# Designing a minibinder against a DUF721 protein

The target is a bacterial DUF721 domain-containing protein.

Target sequence: MATPPVNRRHHAVSLQQAAQESPTLARLTELARDSAERLEAVQPLIPEALRSAVKPGPIDATTWCLLVQSNAAAAKLRQLLPALAAHLRSQGWEISAVRLKVQINREP

Starting binder: MSEEEFAELKRRFRRRLRERGGRLSEGGLLLLMAAFRAALAERGGEMPSFEEVRRIVRDMVPDEWLRLFMREARKALRRARRRRRRRQ

In silico complex, binder last:
Amino acid sequence: MATPPVNRRHHAVSLQQAAQESPTLARLTELARDSAERLEAVQPLIPEALRSAVKPGPIDATTWCLLVQSNAAAAKLRQLLPALAAHLRSQGWEISAVRLKVQINREP
Amino acid sequence: MSEEEFAELKRRFRRRLRERGGRLSEGGLLLLMAAFRAALAERGGEMPSFEEVRRIVRDMVPDEWLRLFMREARKALRRARRRRRRRQ
């Protein structure tokens, strides 16, 4: 749960408060933030030319999805996926797989 | 290999790279380490081939530096195996 801070109940109250307001919404918001943090963590491993083509996608259990704007970018990124997963695991995330979903015709 | 052993590999490779006058960006080095971790895990802890790691890093790491890295990685895996034997 937590290494207790100065008042060990303050952060616990905040977590409970968020969960009580709307558990489904709170969970979706938390997953979206986690997905964005994962993408930020792997940015240095992604060639600069491909970074603008990649968006954070859904998390389903230990699977993380990356959204990619083109088939060409997806082909290059697909070869990197095992390294991205391994990097995230070394940073503490529990990840079994990173997958791609190509979303052509999304706003540029 | 433990996190300490991966860190030792990274340090030794950086030293060898400098001795050769070579350079990799921090992102290139992170990718190389991550690619090795992935390939090693895929092989169940057995040393991956040059080609298995090269397929992941592609042209982001020059072949010369990948060869140097694989030599250091092979040494690191041997050291790790010796350490495990001593603890038993």

All structures here are computed, so every effect on binding is a prediction rather than a measurement.

## Along binder helix 2

Problem: What does replacing the binder's L30 with phenylalanine, L30F, do?

Solution: Predicted affinity falls. L30, in helix 2, rests against target P44 and L45, whereas F30 meets target A32 and P56 in a different binding pose. The aromatic ring may fit the original hydrophobic patch poorly. The starting design remains the running best.

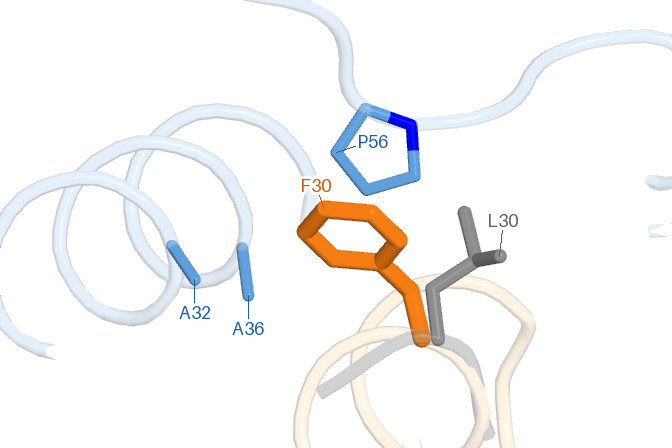
L30F near target A32, A36 and P56, with the old binder laid onto the new pose, the old side chain gray, the new one orange and target residues blue. Dashes in these pictures mark polar contacts in a single prediction; the text follows the consensus of the predictions, so the two can differ.

Problem: How does the binder fare with A41E, farther along helix 2?

Solution: It is predicted to bind more tightly. Binder A41 has no lasting contact with the target, but E41 forms a salt bridge with target R89. Glutamate supplies the reach and negative charge that alanine lacks, which probably explains the gain. A41E is carried forward.

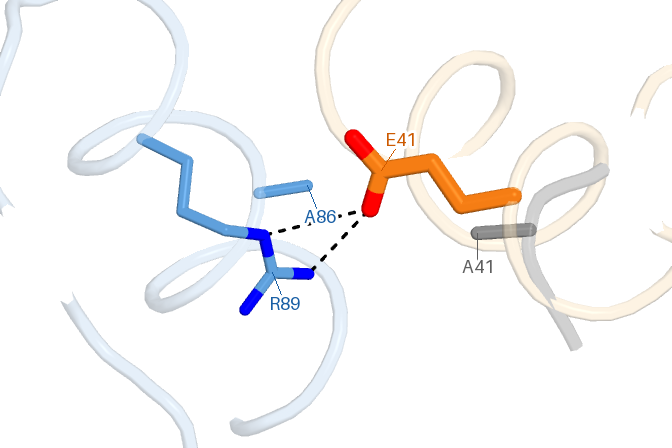
A41E with target A86 and R89.

Problem: What follows from E3W/L31V/R58V, in helices 1, 2 and 3 respectively?

Solution: The design is expected to be a much weaker binder. In the running best, binder L31 sits against target L45 and L80, binder R58 lies on target Q79, and binder E3 grazes target S90. The variant cannot be placed reliably. The shorter valines may fail to reach their partners, but no single replacement can be blamed, and none is kept.

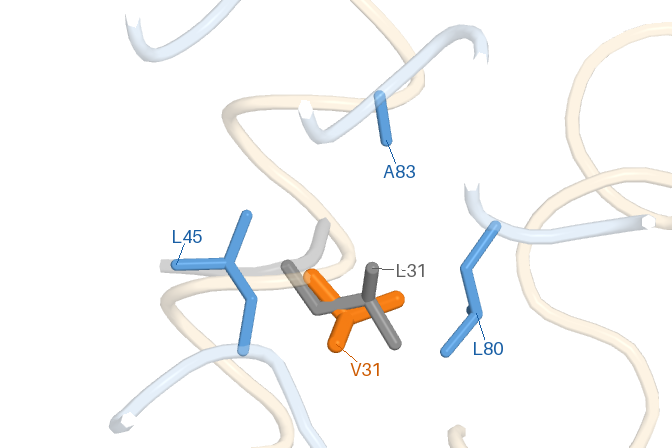
L31V laid onto the earlier pose, with target L45, L80 and A83.

## Helix 1 and the middle of helix 2

Problem: Does K10R, in helix 1, make a difference?

Solution: It is predicted to be harmless, with no clear gain. Both side chains are positively charged, and neither keeps in contact with the target. The running best retains K10.

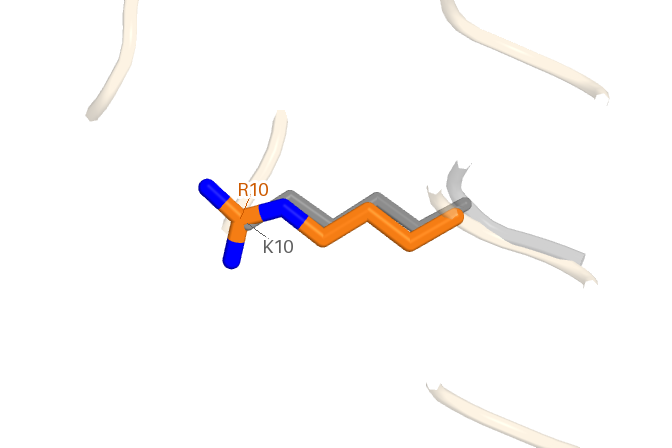
K10R, with no target residue close enough to draw.

Problem: What is the effect of A35T/R37L in helix 2?

Solution: The modelled interface deteriorates sharply, and the pair is dropped. Binder position 35 only brushes target A83, before and after. Binder R37 lies against target S90, while L37 meets target A86 instead, and binder L30 gains contact with target H87. Losing a long, polar side chain beside the serine is a plausible cost, though the β-branched threonine could also strain the helix.

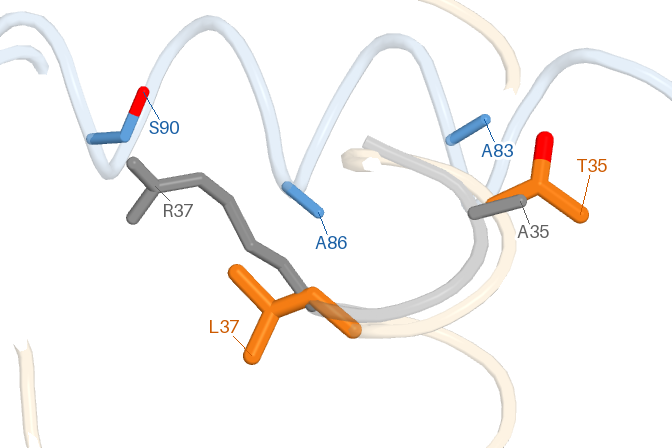
R37L and A35T with target A83, A86 and S90.

Problem: How does the interface respond to A34R?

Solution: Predicted affinity falls steeply. The methyl group of binder A34 nestles against target A83 and H87, and with arginine there is no dependable pose. The helices probably approach too closely here to admit a long, charged side chain. A34 stays.

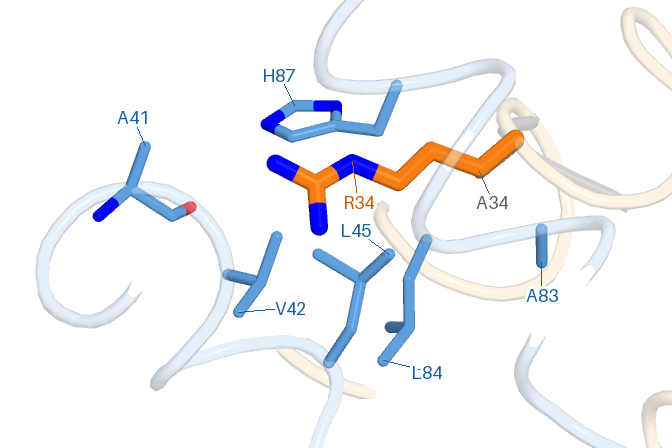
A34R laid onto the earlier pose, with target A41, V42, L45, A83, L84 and H87.

Problem: What about A38T, one helical turn along?

Solution: This replacement is predicted to be very harmful. Binder A38 sits against target P82, while the threonine variant has no trustworthy placement. Alanine suits close packing against a proline ring, and threonine's extra methyl and hydroxyl may crowd it. The running best keeps A38.

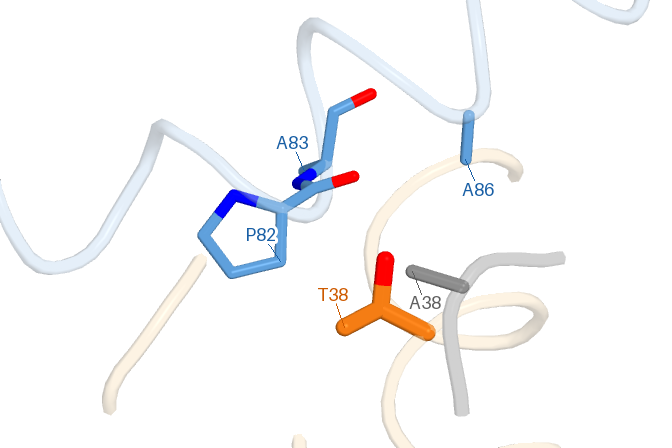
A38T with target P82, A83 and A86.

## Helix 3 and the edges of the site

Problem: What happens with I56G in helix 3?

Solution: The design is predicted to bind more weakly and is set aside. Both isoleucine and glycine only skim target Q79, L80 and A83, but elsewhere binder L30 loses contact with target P44. Glycine removes hydrophobic bulk and makes helices more flexible, so it may loosen the support behind the interface.

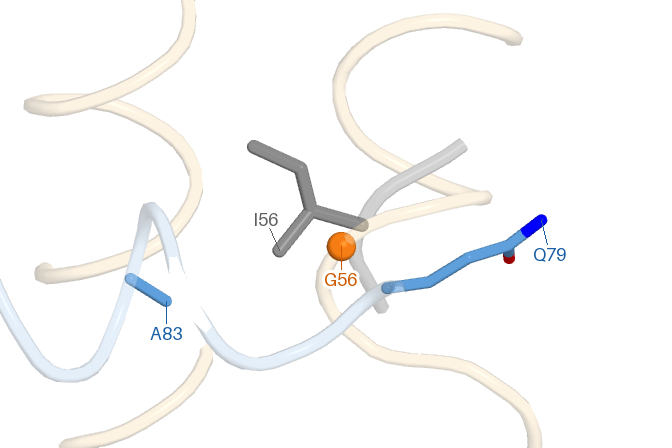
I56G with target Q79 and A83.

Problem: How does E3S/E41L compare with the running best?

Solution: It is expected to be a far weaker binder. Beforehand, binder E3 scarcely reaches target S90, and binder E41 pairs with target R89. Afterward, the pose is too uncertain to assign contacts. Leucine cannot form the salt bridge, making E41L the likelier cause, although E3S is not tested alone. Both glutamates stay.

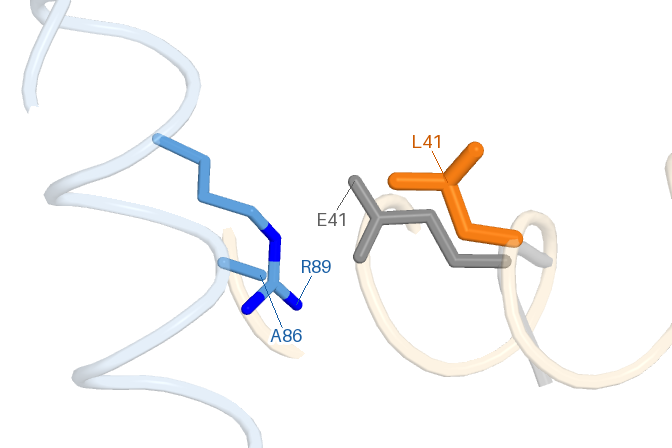
E41L laid onto the earlier pose, with target A86 and R89.

Problem: What does M47E/I56V/K75E do?

Solution: The modelled interface improves, and this design becomes the running best. Binder V56 settles against target L80, which I56 only skims, although binder L30 loses target P44. Binder positions 47, in a loop, and 75, in helix 4, have no regular target contact before or after. Unlike glycine, valine preserves a branched hydrophobic side chain, but the added negative charge could also contribute, so the credit cannot be divided.

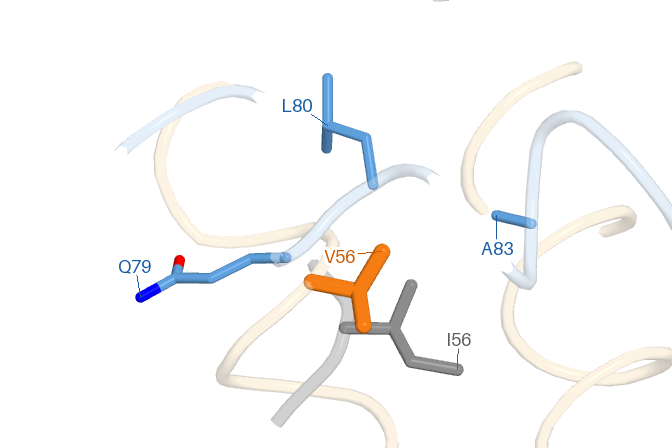
I56V with target Q79, L80 and A83.

## The leucine pair and the surrounding scaffold

Problem: What comes of putting aromatic rings in helix 2 with L30Y/L31W?

Solution: Predicted affinity falls a long way. In the running best, both binder leucines touch target L45, and binder L31 also reaches target L80. The variant binds in another pose, where Y30 has no stable partner and W31 lies against the target's L28, L31, A32 and P58. The rings may be too bulky for the original site. The leucines stay.

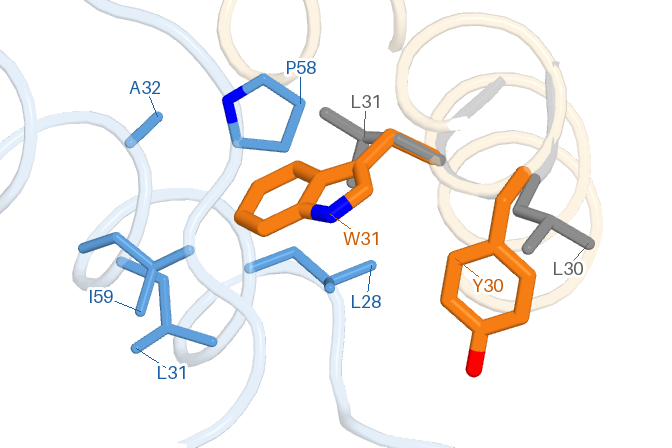
L31W and L30Y with target L28, L31, A32, P58 and I59, the old binder laid onto the new pose.

Problem: Does D63E, in helix 4, alter predicted binding?

Solution: Predicted affinity is about unchanged. The replacement lengthens the side chain while preserving its charge, and neither version engages the target consistently. D63 is retained.

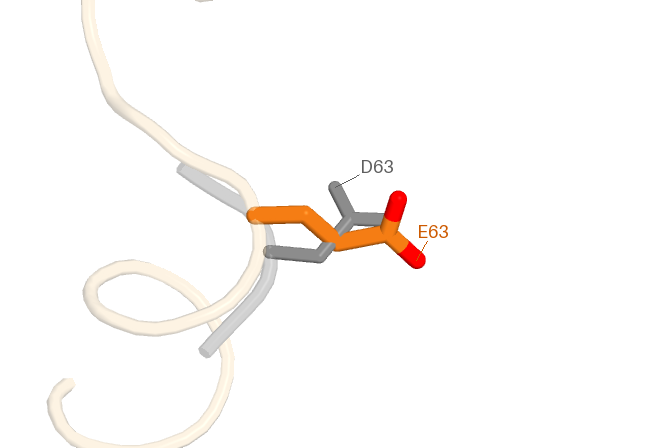
D63E, with no target residue near enough to show.

Problem: How does L30F/A34L/M60D fare?

Solution: It is predicted to bind far more weakly and is discarded. In the running best, binder L30 meets target L45, binder A34 meets target A83 and H87, and the binder's loop residue M60 meets target P47. No reliable pose emerges for the variant. L30F is already unfavorable alone, and leucine may crowd position 34 as arginine seems to, but the share of each replacement is unknown.

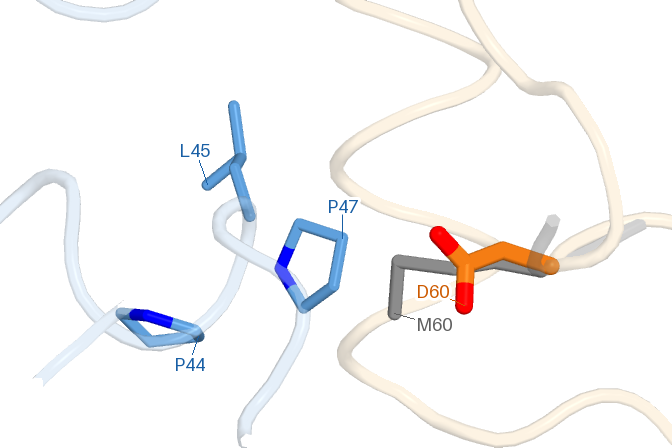
M60D laid onto the earlier pose, with target P44, L45 and P47.

Problem: What is the result of G28A/M60E/R71E?

Solution: The combination is predicted to be harmless, but offers no clear advantage and is not kept. Binder E60 rests on target P47 as methionine does, suggesting that this position can accept an acidic residue. Binder positions 28 and 71 remain without steady partners. Binder L31 loses target L45 and binder A34 loses target H87, and the contacts do not explain why this costs so little.

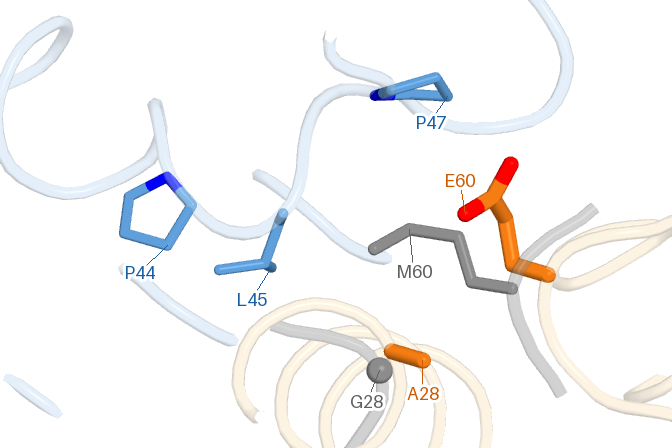
M60E and G28A with target P44, L45 and P47.

Problem: Where does L30Y/E47P/R55A leave the design?

Solution: The modelled interface deteriorates severely, so the running best stands. Before the change, binder L30 lies on target L45, binder R55 grazes target Q79, and binder E47 has no lasting contact. The variant's placement is too doubtful to interpret. An aromatic residue at 30 is again a suspect, although proline could reshape the loop and losing R55 could matter too.

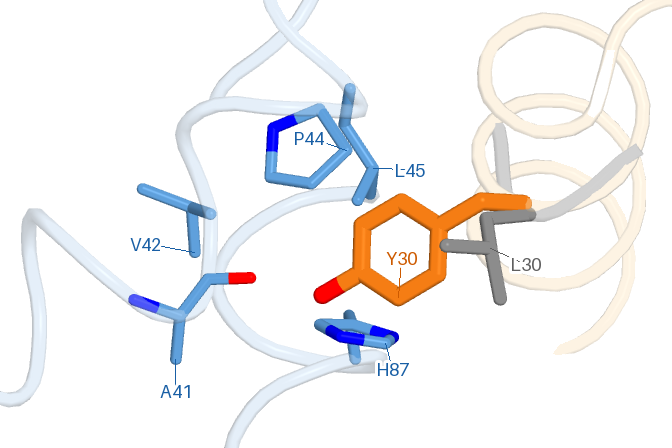
L30Y laid onto the earlier pose, with target A41, V42, P44, L45 and H87.

## Helix 2 opposite target L80 and A83

Problem: What does the pair A35Q/R43K do?

Solution: Predicted affinity rises, and both replacements join the running best. Binder Q35 only brushes target A83, as alanine does, and neither R43 nor K43 holds a target contact. Binder L30 regains target P44. A subtle adjustment of helix 2 may be responsible, but the contacts at the replaced positions do not explain the gain, and neither replacement is tested alone.

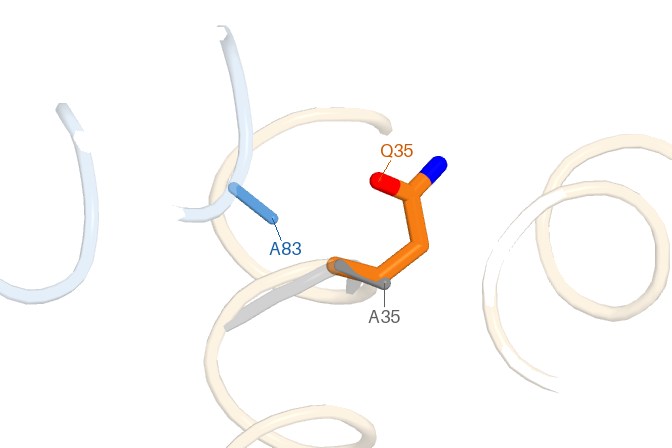
A35Q with target A83.

Problem: What happens when leucine gives way to its isomer in L31I?

Solution: The replacement is predicted to be harmful and is not kept. Binder L31 spans target L45 and L80, whereas I31 retains only L45. Isoleucine branches closer to the backbone, so shape appears to matter here as well as hydrophobicity.

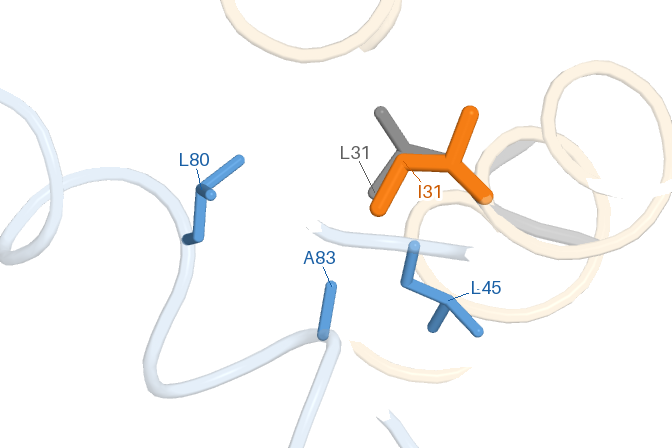
L31I with target L45, L80 and A83.

## The whole interface

The best design overall carries A35Q/A41E/R43K/M47E/I56V/K75E. It is predicted to bind far more tightly than the starting design, and its interface is modelled with confidence.

Final binder: MSEEEFAELKRRFRRRLRERGGRLSEGGLLLLMAQFRAALEEKGGEEPSFEEVRRVVRDMVPDEWLRLFMREAREALRRARRRRRRRQ

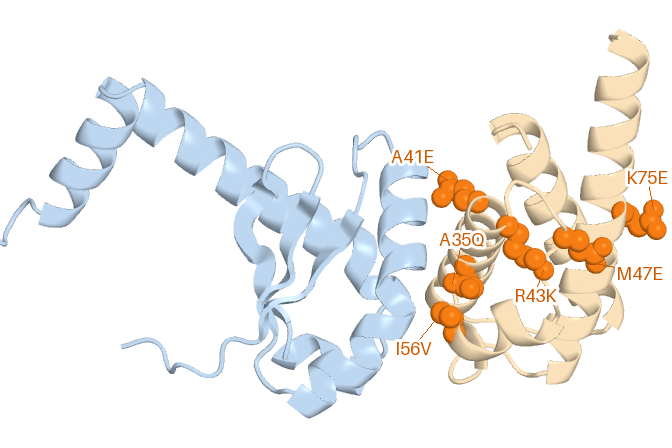
The final complex, with the target pale blue, the binder pale orange and side chains that differ from the start shown as orange spheres.

The predictions favor an interface carried by one face of binder helix 2. Leucines at 30 and 31 cover the hydrophobic patch formed by target P44, L45 and L80. Alanines at 34 and 38 allow a close approach to target P82, A83 and H87. Arginine at 37 lies against target S90, though it is only ever replaced alongside another residue. Glutamate at 41 complements target R89 and is predicted to be helpful on its own.

The predictions argue against aromatic rings at binder position 30, isoleucine at 31, larger side chains at 34 or 38, and glycine at 56, where valine or isoleucine is preferred. Valine or tryptophan at 31 and leucine at 37 or 41 also look unfavorable, on the less direct evidence of combined replacements.